# Minibinder variants against a Moraxellaceae DUF493 protein

The site on the DUF493 domain-containing protein from Moraxellaceae posed a mixed chemical problem. Its strands and loops set hydrophobic side chains beside charged and hydroxyl-bearing ones, so a partner had to cover nonpolar surface while accommodating polar groups. Variants of a 63-residue minibinder were each compared with the template, the best design up to that point. All structures and binding changes came from computational prediction, not measurement.

Target: MLKGKKTDVQNPELWEFPMDYPMSIIGHEGEHETLLNEVKLILGSQFPEFDLASMEVKPSKTGRFHSVRVNLYLTTVEQVNILYASLDEAKTVRMVV

Starting binder: SRELRRLLRALKNGGDLETVARQIRETFERLFGREVRFFGYDELSREDFLDIMEHGIDFFEEN

## 1. p.Phe38Tyr and p.Asp48Phe

Binder strand residue Phe38 rested against target Met95. Asp48, in the binder's third helix, formed a salt bridge with target Arg64, touched Phe65 and lay near the like-charged Glu29. The modelled interaction was essentially unchanged, and the template was kept. Tyr38 still met target Met95, while Phe48 touched Phe65 and Arg94. Added packing and reduced repulsion may have offset the lost salt bridge.

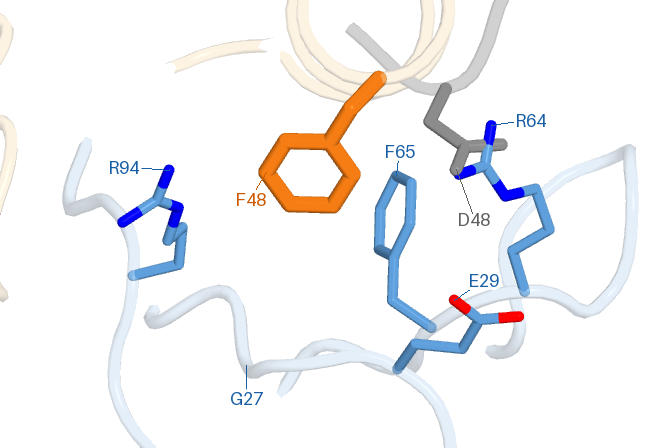
The p.Asp48Phe site, with the old side chain in gray, the new in orange, and target residues including Glu29, Arg64, Phe65 and Arg94 in blue. The close-ups each come from a single predicted structure, whose polar contacts are dashed; the discussion ignores those that don't recur across predictions.

## 2. p.Arg37Asp and p.Glu62Asp

Binder strand residue Arg37 lay against target Thr7 and Tyr84, and third-helix Glu62 paired with target Arg69. This mutant held about level in the model and was set aside. Asp37 only grazed target Thr7 and Val96, and Asp62 had no stable partner, suggesting that the original contacts were dispensable in this template.

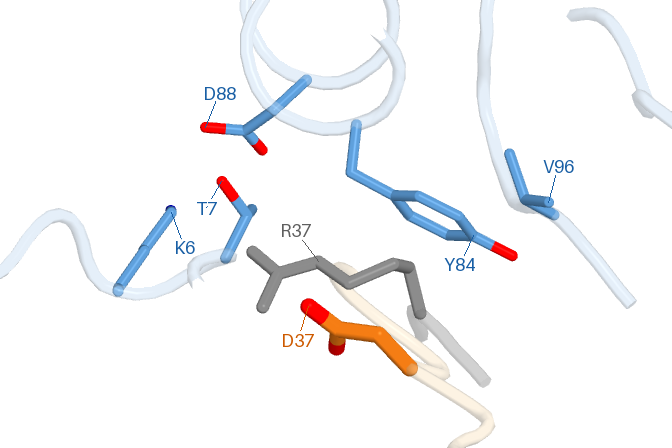
p.Arg37Asp with target Thr7, Tyr84, Asp88 and Val96.

## 3. p.Phe38Tyr

Binder Phe38, against target Met95, was now replaced alone. No clear change in the modelled interaction followed, so the template stood. The binder shifted, but Tyr38 still met target Met95, probably because the aromatic ring was preserved.

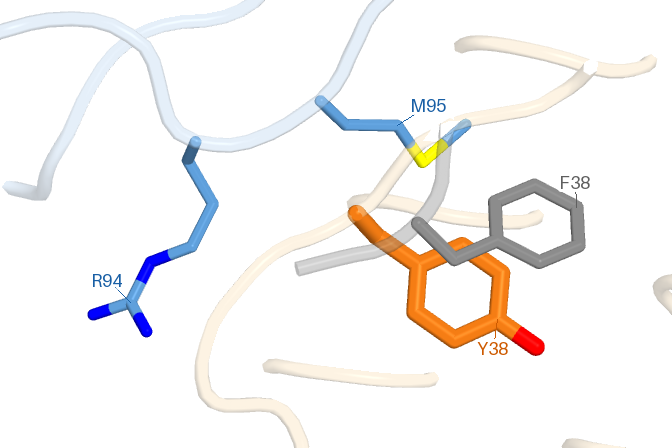
p.Phe38Tyr beside target Arg94 and Met95.

## 4. p.Glu29Arg

Glu29, in the binder's second helix, had no lasting target contact. With arginine, the modelled interaction got stronger, and this mutant became the template. Arg29 only brushed target Leu14, but binder Glu35, Val36 and Phe39 gained packing against target Tyr84, Met95 and Val93, respectively. The benefit may therefore have been indirect.

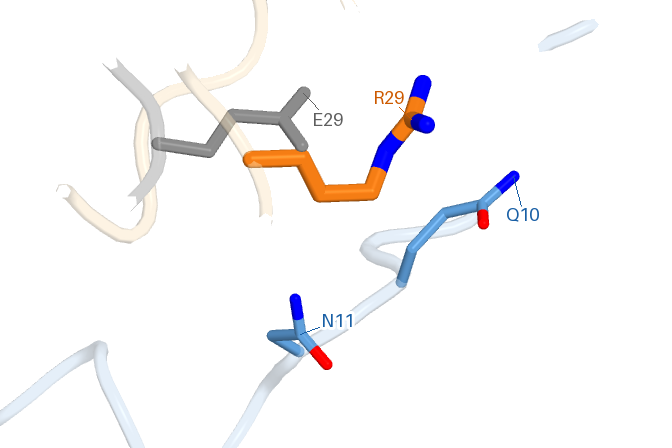
p.Glu29Arg with target Gln10 and Asn11.

## 5. p.Asp42Arg

Binder loop residue Asp42 made no persistent contact with the target. Reversing its charge left the modelled interaction much as before, and the substitution was dropped. Arg42 also found no partner, consistent with a position outside the interface.

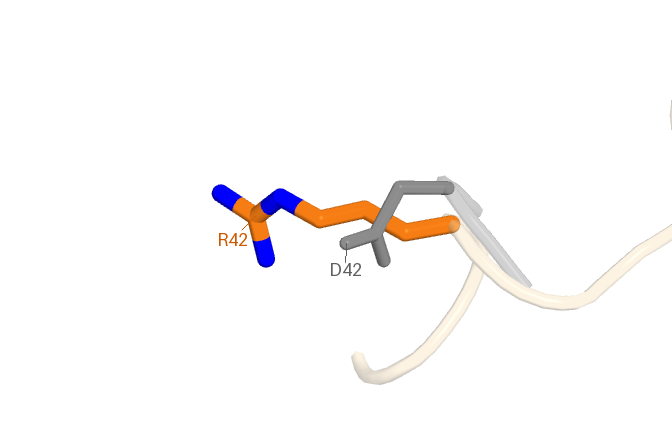
p.Asp42Arg, with no target residue near enough to draw.

## 6. p.Gly33Tyr and p.Arg34Met

In the loop before the binder's strand, Gly33 grazed target Leu14, while Arg34 touched target Tyr21 and Val97 and hydrogen-bonded to Tyr21 and the Pro22 backbone. Predicted binding stayed about the same, as did the template. Tyr33 settled against target Leu14, and Met34 kept only Val97. The new packing possibly compensated for the lost hydrogen bonds.

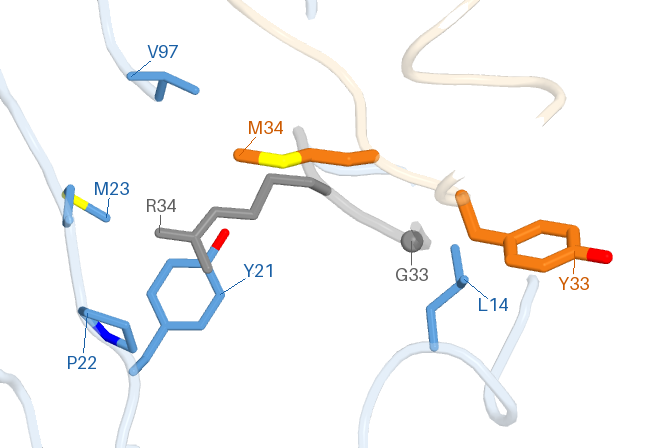
p.Gly33Tyr and p.Arg34Met with target Leu14, Tyr21, Pro22 and Val97.

## 7. p.Glu35Asn

Binder loop residue Glu35 lay against target Tyr84 and hydrogen-bonded to it through its own backbone. The substitution proved neutral in the model and was not retained. Asn35 bonded to the target Asp8 backbone instead, apparently an even exchange.

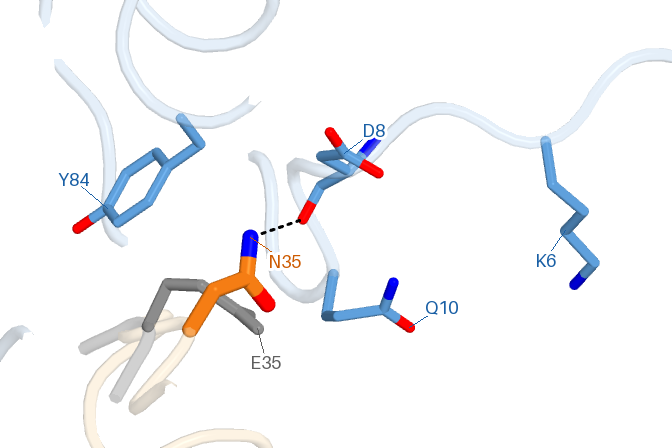
p.Glu35Asn among target Lys6, Asp8, Gln10 and Tyr84.

## 8. p.Arg34Val

This mutant replaced only binder Arg34, the partner of target Tyr21, Pro22 and Val97. The modelled interaction got weaker, so arginine stayed. Val34 still touched target Tyr21, but the side-chain hydrogen bonds vanished and the binder shifted. Unlike methionine earlier, valine also lost target Val97, so reach may have mattered, although the accompanying Tyr33 clouded that comparison.

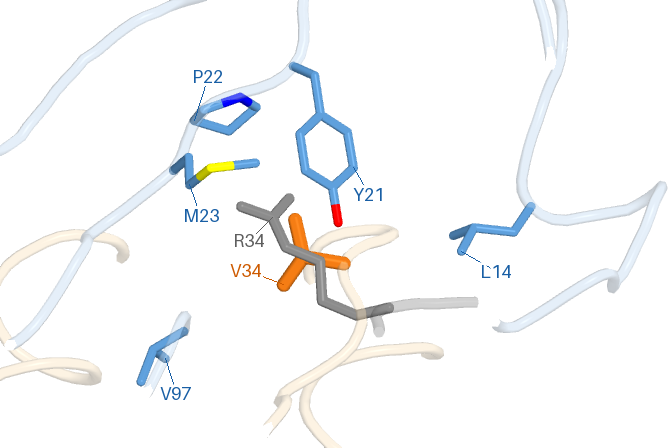
p.Arg34Val with target Tyr21, Pro22 and Val97.

## 9. p.Met53Ile and p.Phe60Met

In the binder's third helix, Met53 packed against target Met95, and Phe60 made marginal contact with target Val97. The pair strengthened the modelled interaction and was carried forward. Ile53 scarcely reached target Met95, whereas Met60 lay against Val97, and binder Phe39 gained target Val96. Flexible methionine may have fitted better at position 60, but neither substitution was tested alone.

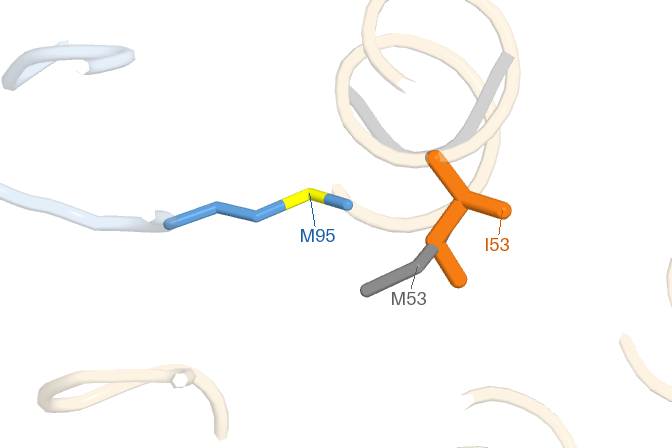
p.Met53Ile beside target Met95.

## 10. p.Asp51Glu

Binder Asp51, also in the third helix, hydrogen-bonded to target loop residues Ser60 and Thr62 and touched Phe65. Lengthening it gave a stronger modelled interaction and a new template. Glu51 kept those contacts and added packing against target Ser60. The extra methylene probably let the carboxylate sit more comfortably against this hydroxyl-rich loop.

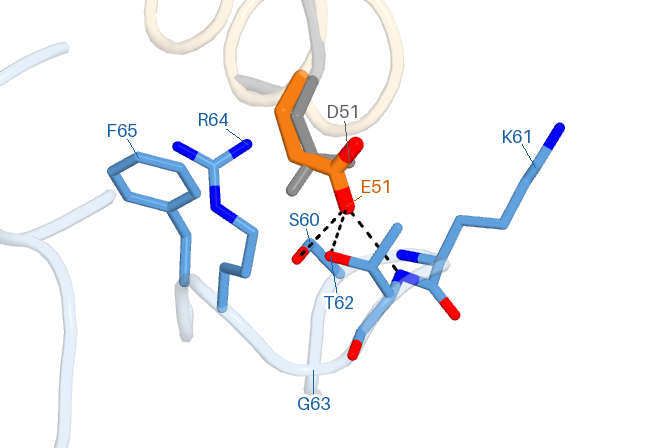
p.Asp51Glu with target Ser60, Thr62, Arg64 and Phe65.

## 11. p.Phe39Ile

Binder strand residue Phe39 contacted target Asp88, Val93, Arg94 and Val96 and shared a backbone hydrogen bond with Arg94. The modelled interaction weakened, and the template was retained. Ile39 kept the backbone bond but lost target Asp88 and Val96, suggesting that a smaller, branched side chain could not span the same surface.

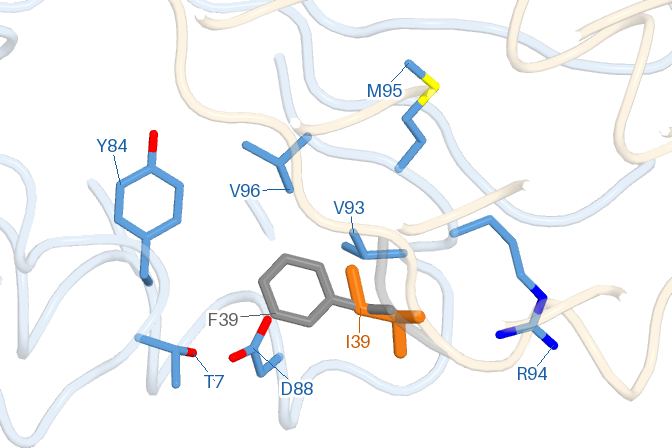
p.Phe39Ile among target Asp88, Val93, Arg94 and Val96.

## 12. p.Asn13Asp and p.Glu35Tyr

Asn13, in the binder's first helix, had no regular target partner. Binder Glu35 by now lay along target Val9 and hydrogen-bonded to Gln10, Asn11 and Trp15. The mutant was predicted to bind more weakly and was discarded. Asp13 remained unengaged, while Tyr35 touched target Asp8, Val9, Leu14 and Tyr84 without hydrogen bonds. Losing that polar network was the likelier cause, though it was not isolated.

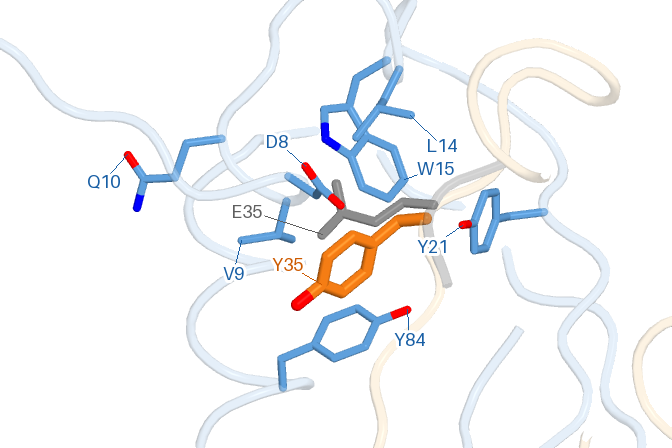
p.Glu35Tyr with target Val9, Gln10, Leu14, Trp15 and Tyr84.

## 13. p.Leu50Ala and p.Ile52Val

In the binder's third helix, Leu50 lacked a consistent target contact, and Ile52 sat against target Ile26, Phe65 and Met95. Trimming both made the modelled interaction stronger, and both substitutions entered the template. Ala50 remained free of the target and Val52 kept the same partners, while binder Phe28 gained target Met95 and binder Leu44 gained target Phe65. Reduced bulk may have allowed closer seating, but the individual contributions were unresolved.

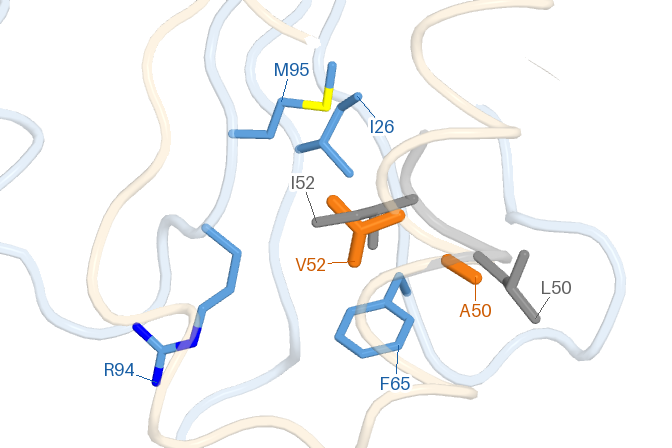
p.Leu50Ala and p.Ile52Val with target Ile26, Phe65 and Met95.

## 14. p.Phe39Glu and p.Glu62Trp

Binder Phe39 covered target Asp88, Val93, Arg94 and Val96, and binder Glu62 formed salt bridges with target Lys58 and Arg69. The modelled interaction became far weaker, and neither substitution was kept. Glu39 held only backbone-mediated bonds to target Arg94, and Trp62 found no stable contact. Lost packing, lost charge pairing or both could have been responsible.

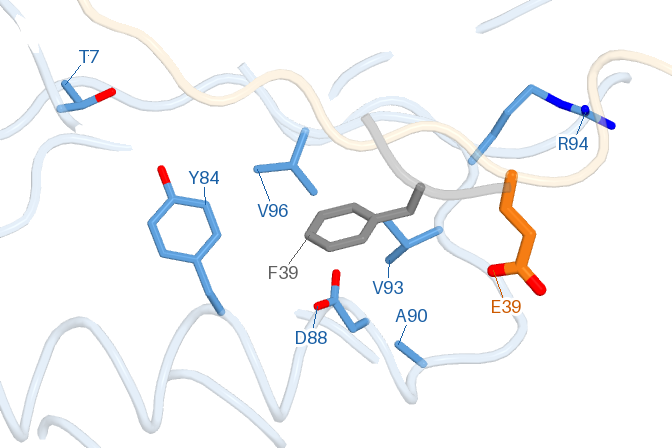
p.Phe39Glu with target Asp88, Val93, Arg94 and Val96.

## 15. p.Arg34Tyr and p.Phe38Gln

Binder Arg34 hydrogen-bonded to target Tyr21 and Pro22, while binder Phe38 covered target Met95. Predicted binding weakened sharply, leaving the template in place. Tyr34 lost those bonds, although it touched target Tyr21, Met23, Val96 and Val97 and bonded to the Ser24 backbone. Gln38 merely skimmed target Arg94 and Met95. Because tyrosine had been tolerated at position 38, losing the ring there plausibly contributed, but position 34 could have shared the blame.

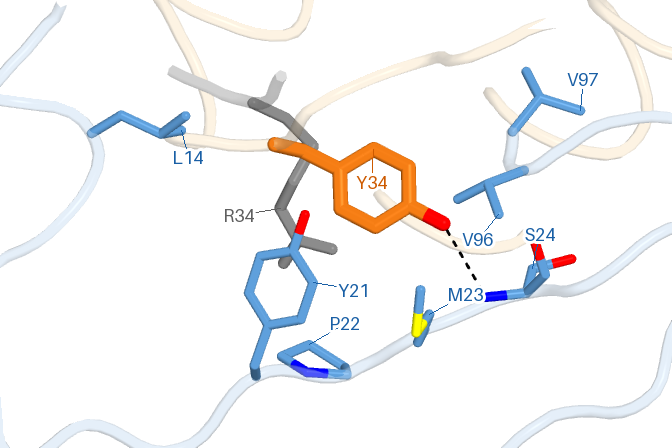
p.Arg34Tyr among target Tyr21, Pro22, Met23, Ser24 and Val97.

## 16. p.Phe39Glu

Binder Phe39, against target Asp88, Val93, Arg94 and Val96, was replaced with binder Glu62 left intact. The modelled interaction again got far weaker, and the mutant was rejected. Glu39 kept its backbone pairing with target Arg94 but none of the packing, so this substitution alone sufficed for a large predicted loss. A carboxylate was probably ill suited to a patch bearing valines and an aspartate.

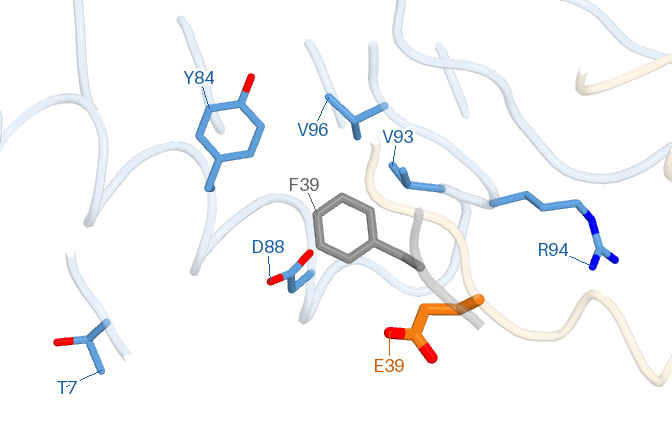
p.Phe39Glu with target Tyr84, Asp88, Val93 and Val96.

## 17. p.Gly40Asp and p.Met60Phe

Binder loop residue Gly40 lightly touched target Arg94, and binder Met60 rested on target Val97. A weaker modelled interaction resulted, so the template stood. Asp40 bonded through its backbone to target Arg94 and Phe60 still met target Val97, which binder Arg34 no longer touched. These contacts did not clearly explain the loss or assign it to either substitution.

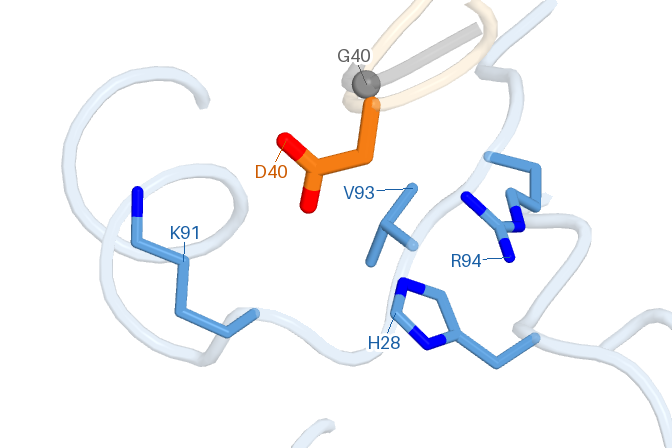
p.Gly40Asp with target His28, Lys91, Val93 and Arg94.

## The final design and the site's preferences

Mutant 13 was the best overall, with a far stronger modelled interaction than the start and a confidently predicted interface. It carried p.Glu29Arg, p.Leu50Ala, p.Asp51Glu, p.Ile52Val, p.Met53Ile and p.Phe60Met.

Final binder: SRELRRLLRALKNGGDLETVARQIRETFRRLFGREVRFFGYDELSREDFAEVIEHGIDFMEEN

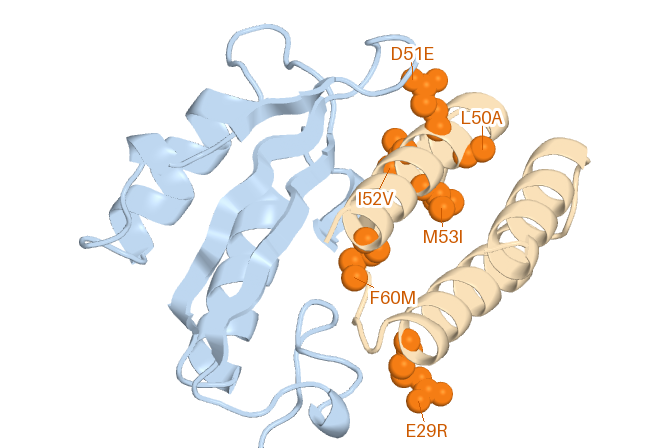
The final complex, with the target in pale blue, the binder in pale orange and side chains differing from the start as orange spheres.

The predictions favored a hydrophobic centre, most clearly phenylalanine at binder position 39, against target Val93 and Val96, with an aromatic ring at 38 over target Met95. Binder Val52 on target Ile26, Phe65 and Met95 was favored together with Ala50, and binder Met60 on target Val97 together with Ile53. Binder Phe28, His55 and Phe59 also lined the interface but were never varied.

Around that centre, the predictions favored binder Glu51 against target Ser60 and Thr62, binder Arg34 reaching target Tyr21 and Pro22, arginine over glutamate at position 29, and probably a hydrogen-bond acceptor such as glutamate at 35. They disfavored valine at 34, Tyr34 combined with Gln38, Asp40 combined with Phe60, and a smaller branched or, above all, acidic side chain at 39.